# Side-chain changes in a minibinder against Thorarchaeota UPF0235 protein C4K48_09130

Target sequence: MEAVDILIDMSEKSIWENERGTFIKVIVRPNSRSKEFVSEMTPEAVHLNLTGPAREGKANTELVKRMAKTLGVTTGTITMVAGHRSREKTLLVTDITREVVIQKLSEAI

Starting binder, 91 residues: NEEEESEEDEEIEEELIEELERLIRILERLAAMAADDPSLSRKISLTIDFYKMQLASFKARGSGRLASLRKALEDAKENIEDFRAELEESQ

Predicted complex (target, then binder):
Amino acid sequence: MEAVDILIDMSEKSIWENERGTFIKVIVRPNSRSKEFVSEMTPEAVHLNLTGPAREGKANTELVKRMAKTLGVTTGTITMVAGHRSREKTLLVTDITREVVIQKLSEAI
Amino acid sequence: NEEEESEEDEEIEEELIEELERLIRILERLAAMAADDPSLSRKISLTIDFYKMQLASFKARGSGRLASLRKALEDAKENIEDFRAELEESQ
């Protein structure tokens, strides 16, 4: 089994798509000193490092901006549908497939 | 089949499912109120679609959904609060 296939299996529940686009379940690590945005991909969530607290609007803005850059999309294509005040969040990204999302996120680790 | 499900937990889960349905109806009213703001209306509609998918999933599953249901309700209430505030600013 190739490494790419393993990463796809590991994202089975954290990244899914429908006719609207691709959903990404993330767990954010606030107040991080790490420069790496994407720290880990697991079957249950994509783990992310943010510099601000997860419960503030600035941290959510940082998340959307850095996710858009990582995926190669505009911030307007990203909607946070759940978890605005929680470390566990769900994003919907329109105009992108699950396979491309997995590829872009895995390249950023 | 010798294991018995908690009747109390199932009753609570059913109540939380009904509450999620109520919160979705509130989101639908907010979407209608945002008709003059296409960007906000689109955000609310996408959010509604997400919670309708979660609702269908909860209804299809058996017991053991309590923590997930509580989280979905908390998230939906936060969305409603935020969308109401955005609507007031768009007037």
């Amino acid at each position: 089994m190739e490494a790419v296939d393993i990463l796809i299996d590991m994202s089975e529940k954290s990244i899914w798509e429908n006719e609207r686009g691709t959903f990404i379940k993330v767990i954010v690590r606030p107040n991080s000193r790490s420069k790496e945005f994407v720290s880990e991909m697991t079957p249950e969530a994509v783990h992310l490092n943010l510099t601000g607290p997860a419960r503030e609007g600035k941290a959510n803005t940082e998340l959307v901006k850095r996710m858009a850059k990582t995926l190669g999309v505009t911030t307007g294509t990203i909607t946070m549908v759940a978890g605005h005040r929680s470390r566990e969040k769900t994003l919907l990204v329109t105009d992108i497939t699950r396979e491309v999302v997995i590829q872009k996120l895995s390249e950023a680790i | 089949n010798e294991e018995e499900e908690s009747e109390e937990d199932e009753e609570i889960e059913e109540e939380l499912i009904e509450e999620l349905e109520r919160l979705i109806r509130i989101l639908e009213r907010l979407a209608a109120m945002a008709a003059d703001d296409p960007s906000l209306s689109r955000k609310i509609s996408l959010t509604i679609d997400f919670y309708k998918m979660q609702l269908a999933s909860f209804k299809a599953r058996g017991s053991g959904r309590l923590a997930s249901l509580r989280k979905a309700l908390e998230d939906a209430k936060e969305n409603i609060e935020d969308f109401r505030a955005e609507l007031e600013e768009s007037q």

The binder sets its second and third helices against the target's β-strands and adjoining loops. On helix 2, Phe50 lies among target Phe23, Val81, Ala82 and Thr90, Leu46 meets target Arg20 and Leu92, and Asp49 forms a salt bridge with target Arg20. Helix 3 faces the target segment from Val81 to Arg85.

Every structure and every effect on binding reported here is computed, not measured. Each variant is built from, and compared with, the best design so far, called the incumbent. Residues belong to the binder unless marked as the target's.

## Around the target's Val81 strand

Introduced together, Thr47 to Tyr and Glu78 to Gln are a large setback for predicted binding. In the incumbent, Thr47 grazes target Val81 and Glu78 lies against target Arg85. The variant cannot be placed reliably on the target. A ring may crowd the strand, or the lost negative charge may matter beside the arginine, but the pair does not separate these possibilities.

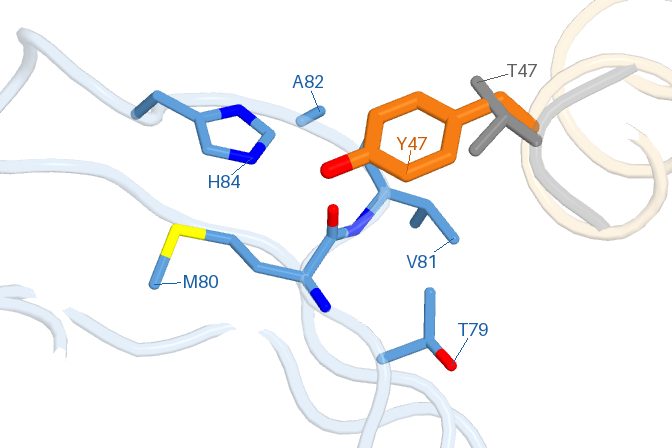
Thr47 to Tyr, laid onto the earlier pose near target Val81 and His84, with the old side chain gray, the new one orange and target residues blue. Only one of the repeated predictions is pictured each time, with dashes for its possible hydrogen bonds; the description keeps to bonds found in a majority of the models.

Lys43 to Val with Lys71 to Arg is expected to weaken binding. Position 43 keeps its faint contact with target Thr79, while position 71, formerly brushing target Ser86 and Glu88, reaches only Glu88. Glu81 gains a salt bridge to target Arg85, but Tyr51 loses its hydrogen bond to the target Val81 backbone.

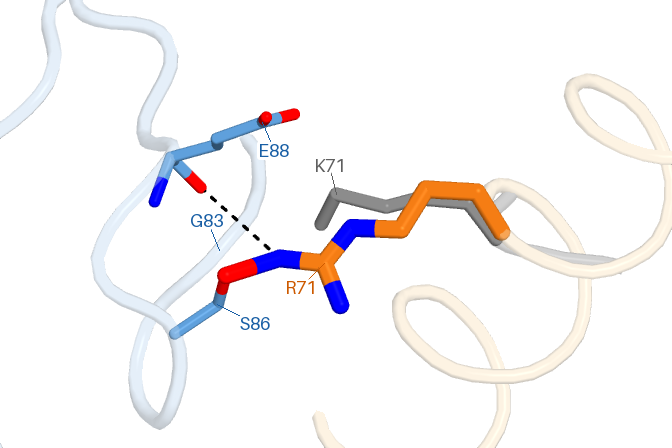
Lys71 to Arg beside target Gly83, Ser86 and Glu88.

For Ile44 to Thr, the computed call is that binding is up. Neither side chain touches the target consistently, so the contacts do not explain the gain. This variant becomes the incumbent.

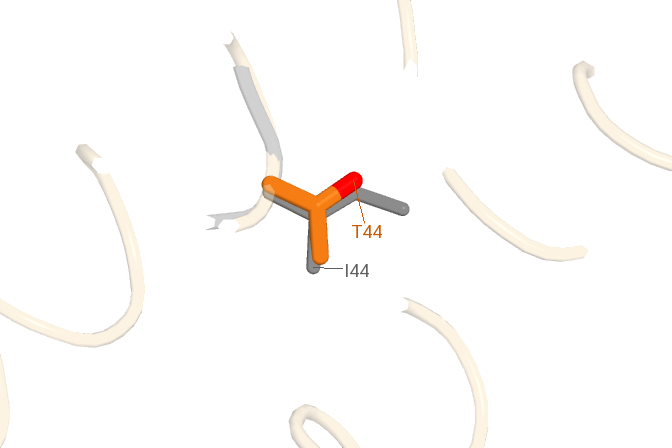
Ile44 to Thr, with the old binder laid onto the new pose and no target residue close enough to draw.

The Asn79 to Asp variant is judged strongly detrimental to predicted binding. Asn79 hydrogen-bonds to the target Val81 backbone, whereas the variant has no dependable bound position. Asparagine can donate a hydrogen bond to a backbone carbonyl and charged aspartate cannot, which suggests that this site needs a donor.

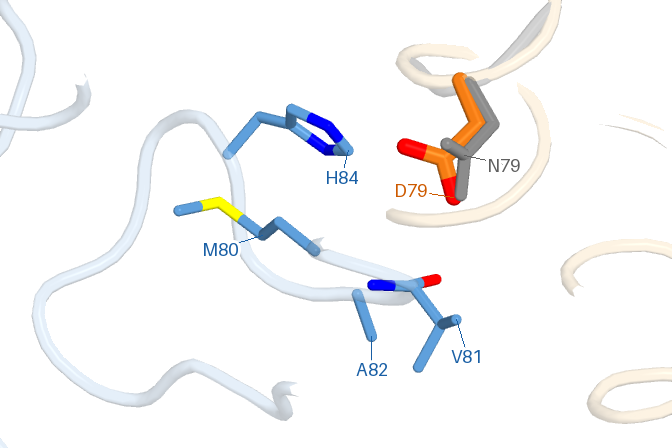
Asn79 to Asp, laid onto the earlier pose near target Met80, Val81, Ala82 and His84.

## The hydrophobic patch and its rim

The variant carrying Leu46 to Tyr and Phe50 to Ser falls far short of the incumbent in modelled binding. Leu46 rests against target Arg20 and Leu92, and Phe50 covers the patch around target Phe23 and Val81. With both replaced, no credible complex emerges. Serine probably leaves that nonpolar surface uncovered, although tyrosine may also be too large at 46.

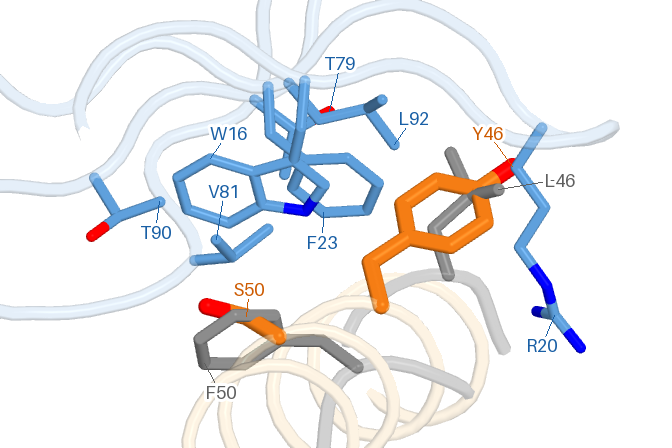
Leu46 to Tyr and Phe50 to Ser among target Arg20, Phe23, Val81, Thr90 and Leu92.

Lys71 to Arg, now alone, is predicted to be detrimental to binding. Lys71 lies against target Glu88, but arginine makes no lasting target contact. The charge is unchanged, so side-chain shape is the likelier cause. The same mutation may have contributed to the earlier loss alongside Val43.

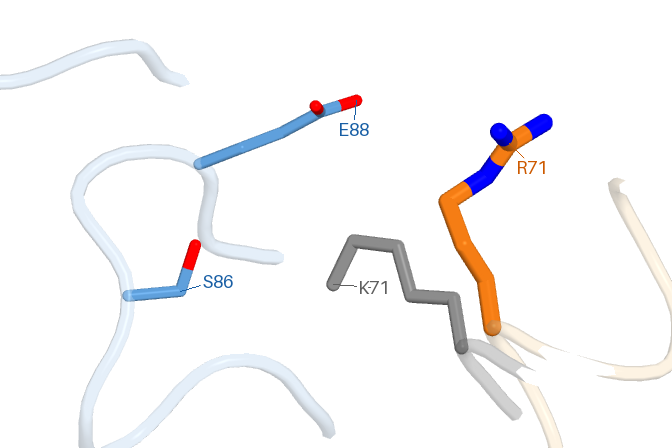
Lys71 to Arg near target Ser86 and Glu88.

In combination, Met53 to Trp and Glu81 to Trp set predicted binding back sharply. Both turn a glancing contact into a fuller one, position 53 with target Trp16 and position 81 with target Arg85. The added contact does not account for the loss, though one or both bulky rings may fit poorly.

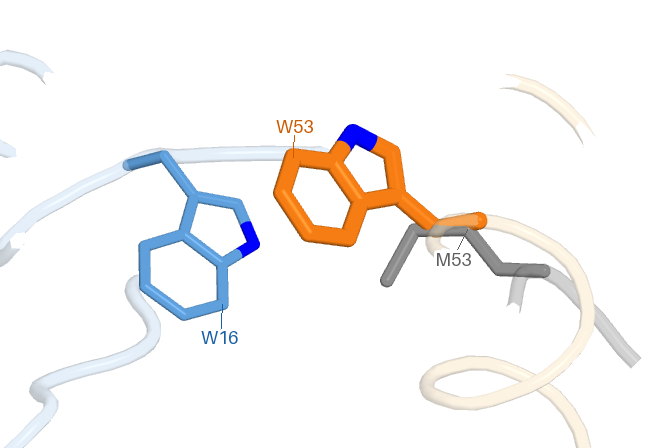
Met53 to Trp beside target Trp16.

Lys43 to Trp with Ala60 to Phe is expected to leave binding essentially unchanged. Lys43 skims target Thr79, and tryptophan extends this light contact to target Met80 and His84. Phe60 reaches target Val4 and Ile8, which alanine did not. These gains may be offset by the loss of hydrogen bonds from Arg42 to target Thr94 and from Tyr51 to the target Val81 backbone. The incumbent stays.

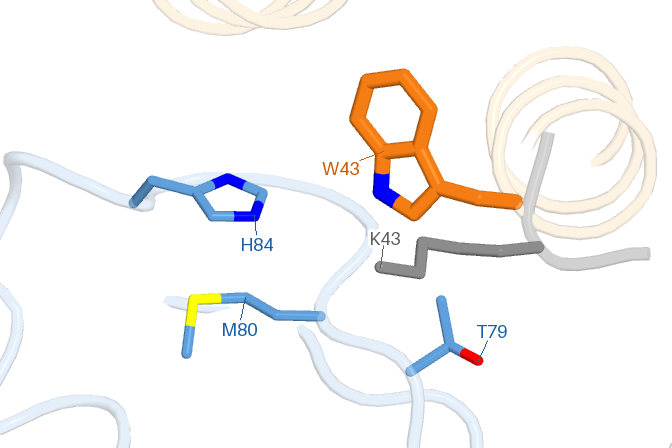
Lys43 to Trp near target Thr79, Met80 and His84.

For Ala60 to Arg with Glu81 to Lys, computed binding is far down. Ala60 has no regular target partner, Glu81 grazes target Arg85, and the variant finds no reliable placement. Repulsion between Lys81 and that arginine is plausible, but Arg60 may share responsibility.

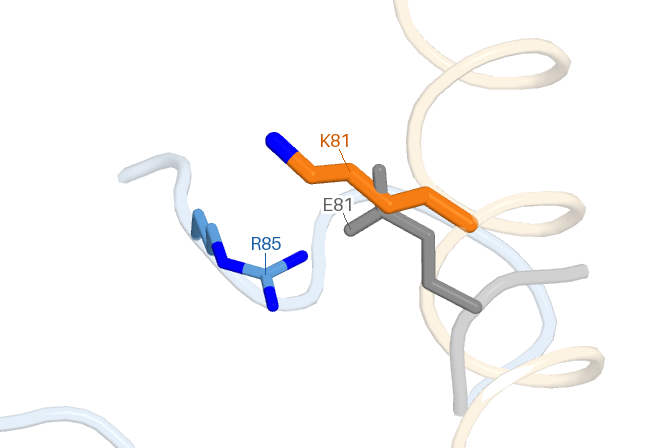
Glu81 to Lys beside target Arg85.

## The target's His84–Arg85 loop and positions off the interface

The verdict on Gly62 to Lys with Asp82 to Tyr is beneficial for predicted binding. Position 62, in a loop, remains clear of the target. Position 82 trades a salt bridge with target Arg85 for ring contact with target His84, which also gains a backbone hydrogen bond with Glu78 and a hydrogen bond with Asn79. Phe50 and Lys71 lose touch with target Ala82 and Glu88, respectively. A better-seated target loop could explain the gain, though neither mutation is isolated. Both enter the incumbent.

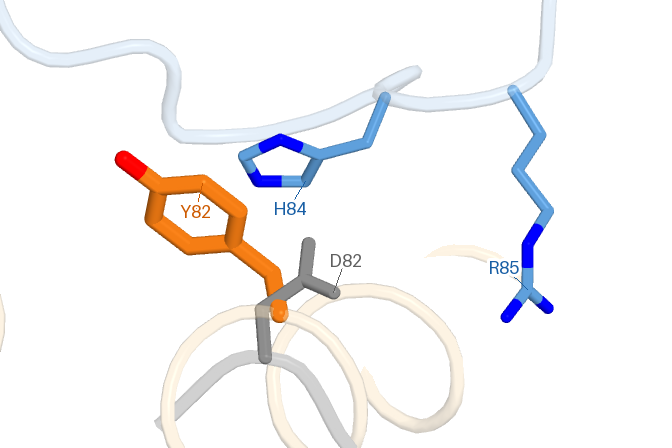
Asp82 to Tyr beside target His84 and Arg85.

The Lys43 to Glu, Glu81 to Asp variant greatly underperforms the incumbent in modelled binding. Position 43 leaves target Thr79 and hydrogen-bonds to target His84, while the salt bridge from position 81 to target Arg85 fades to a faint contact. Glu78 also loses its hydrogen bonds to the backbone of target His84 and Arg85, suggesting a disturbed grip on the loop.

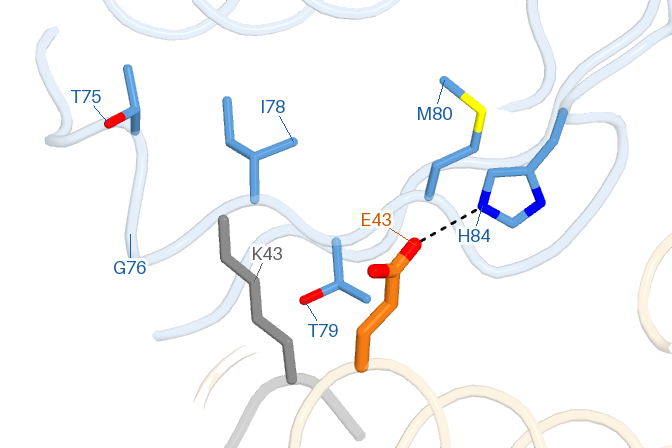
Lys43 to Glu near target Gly76, Thr79, Met80 and His84.

Glu5 to Met is predicted to be neutral for binding. This helix 1 position has no persistent target contact with either side chain, and the mutation is not retained.

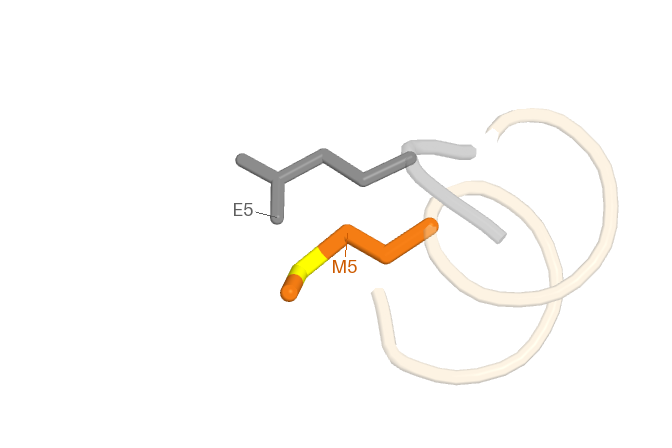
Glu5 to Met, with no target residue close enough to draw.

Introduced into this binder, Ala85 to Glu is a major setback for computed binding. Alanine makes no regular contact, whereas glutamate forms a salt bridge with target Arg85. However, Glu78 loses its hydrogen bond to the target His84 backbone. In this background, the new pairing may come at the expense of the loop's existing fit.

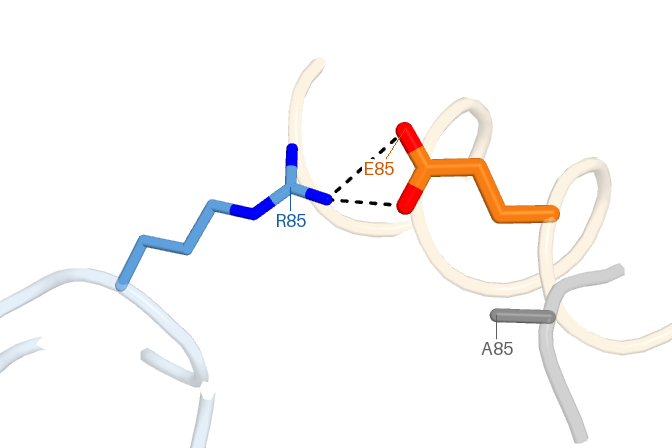
Ala85 to Glu beside target Arg85.

## The sheet face and its margins

Phe50 to Tyr with Tyr51 to Gln is expected to strengthen binding. Tyr50 keeps the ring contacts with target Phe23, Val81 and Thr90, while Gln51 gives up the hydrogen bond to the target Val81 backbone. Leu46 now meets target Thr79, and Thr47 meets target Val81. Helix 2 may sit more snugly on the strand, but the credit cannot be divided between the mutations. Both are carried forward.

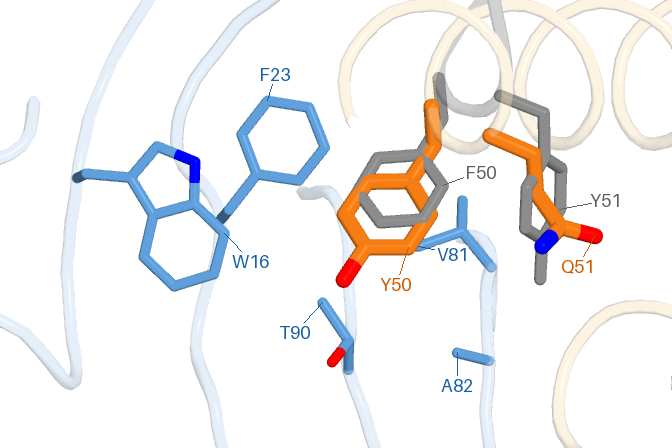
Phe50 to Tyr and Tyr51 to Gln near target Trp16, Phe23, Val81, Ala82 and Thr90.

For Asp49 to His with Glu81 to Gln, the computed call is flat. Two salt bridges give way to other contacts: His49 lies against target Arg20 and hydrogen-bonds to target Asn18, and Gln81 hydrogen-bonds to target Arg85. Uncharged polar groups appear adequate at these positions. The incumbent is unchanged.

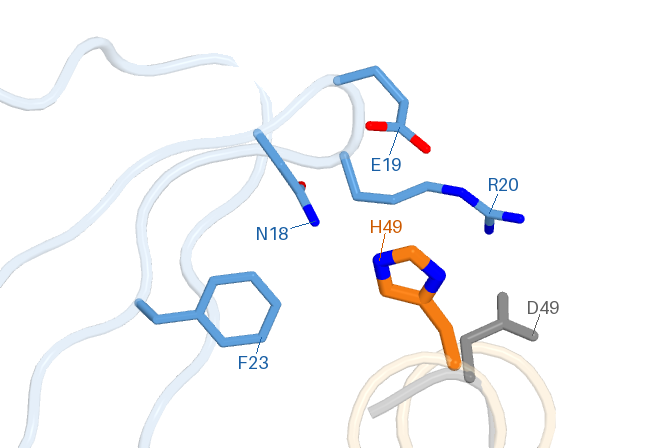
Asp49 to His near target Asn18, Arg20 and Phe23.

Asn79 to Asp, tested on the present incumbent, is judged severely detrimental to predicted binding. Aspartate keeps a hydrogen bond to target His84, touches target Ala82 and bonds to the backbone of target Gly83 and His84, but loses the bond to the target Val81 backbone. Helix 2 contacts also rearrange, with Leu46 leaving target Leu92. As before, the result points to a need for asparagine's donor group.

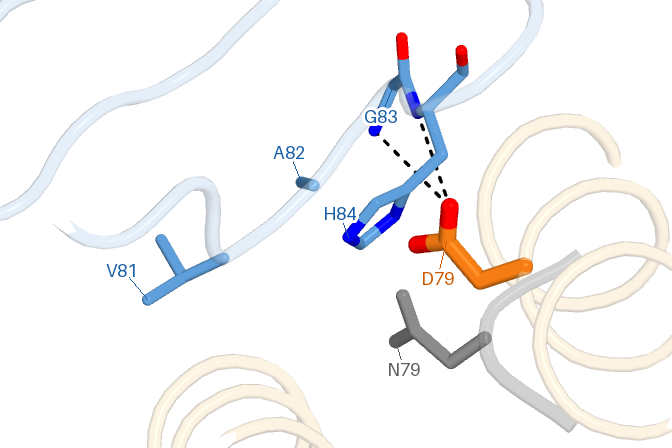
Asn79 to Asp beside target Val81, Ala82, Gly83 and His84.

The Thr47 to Phe, Glu81 to Asp variant trails the incumbent by a wide margin in modelled binding. Phe47 retains threonine's contact with target Val81 and adds target His84, and Asp81 preserves the salt bridge to target Arg85. Tyr50 gains a hydrogen bond to target Thr90, but Arg42 and Lys43 lose their hold on target Gly76 and Thr79. A ring at 47 may displace this end of helix 2, consistent with the Tyr47 variant.

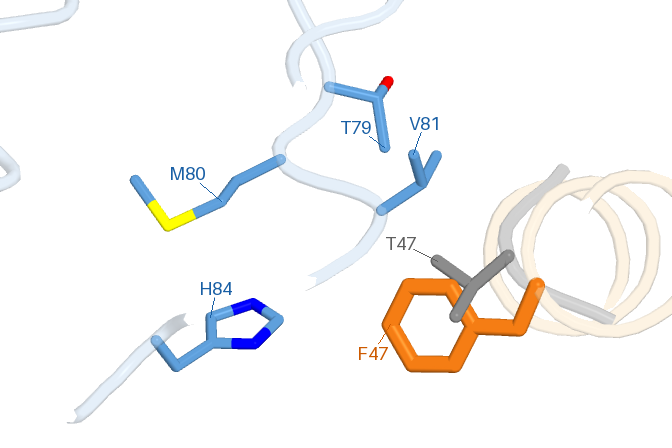
Thr47 to Phe near target Thr79, Met80, Val81 and His84.

Glu4 to Val with Glu81 to Asp is predicted to be neutral for binding. Position 4 stays clear of the target, and the shorter acid at 81 still pairs with target Arg85. This tolerance suggests that Glu43 and Phe47 drive the losses in the earlier Asp81 variants. Neither mutation is kept.

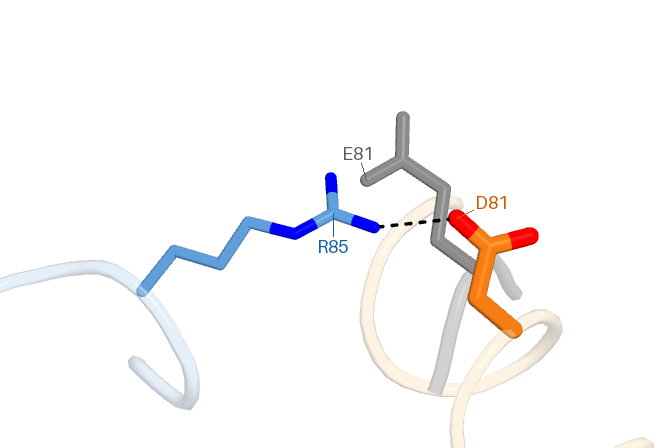
Glu81 to Asp beside target Arg85.

Introduced together, Met53 to Leu and Ala85 to Glu improve predicted binding. Position 53 shifts from target Phe23 to target Met10 and Trp16, while Gln54 gains contact with target Met10 and Ser57 with target Leu7. Glu85 forms a salt bridge with target Arg85, despite lying near the like charge of target Glu56. Because Glu85 alone was unfavorable, leucine's fit is the likelier source of the gain, although positions 50 and 51 have also changed since that test. Both mutations enter the incumbent.

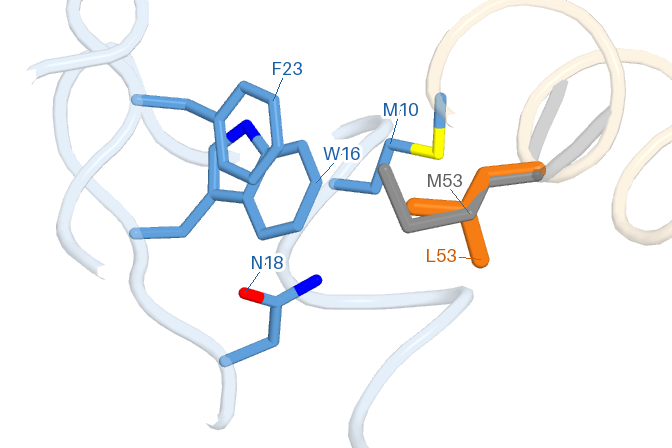
Met53 to Leu near target Met10, Trp16, Asn18 and Phe23, with the old binder laid onto the new pose.

## The resulting complex

The best design overall carries Ile44 to Thr, Phe50 to Tyr, Tyr51 to Gln, Met53 to Leu, Gly62 to Lys, Asp82 to Tyr and Ala85 to Glu. It is predicted to bind far better than the starting binder, with a confidently modelled interface.

Final binder sequence: NEEEESEEDEEIEEELIEELERLIRILERLAAMAADDPSLSRKTSLTIDYQKLQLASFKARKSGRLASLRKALEDAKENIEYFREELEESQ

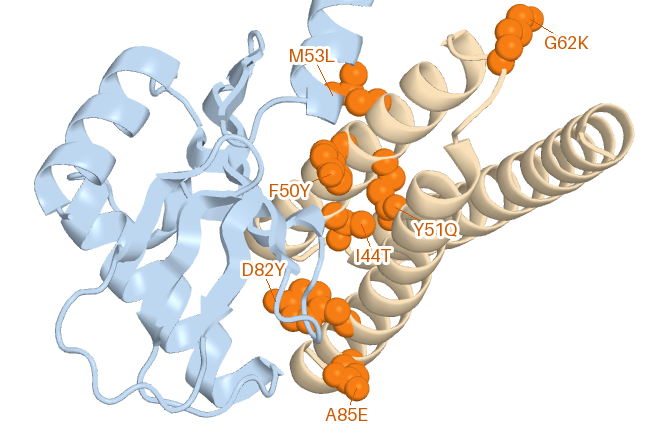
The final complex, with the target pale blue, the binder pale orange and side chains that differ from the start as orange spheres.

## What the target wants from a binder

On helix 2, the predictions favor an aromatic ring at 50 over target Phe23, Val81 and Thr90, flanked by leucines at 46 and 53. These cover the sheet and extend the interface to target Met10 and Trp16. A compact residue such as threonine suits 47, and an acid or histidine at 49 can meet target Arg20.

On helix 3, the clearest predicted preference is asparagine at 79, bonded to the target Val81 backbone. The favored arrangement also has Glu78 holding the backbone of target His84 and Arg85, Tyr82 against target His84, and an acid or glutamine at 81. Lysine is preferred to arginine at 71.

The predictions argue against aspartate at 79 and, from paired mutations only, against rings at 47, glutamate at 43, tyrosine at 46 with serine at 50, and tryptophan or lysine at 81. Glutamate at 85 depends on context. An added salt bridge or larger contact is favored less consistently than preserving the fit to the target's hydrophobic patch and exposed backbone.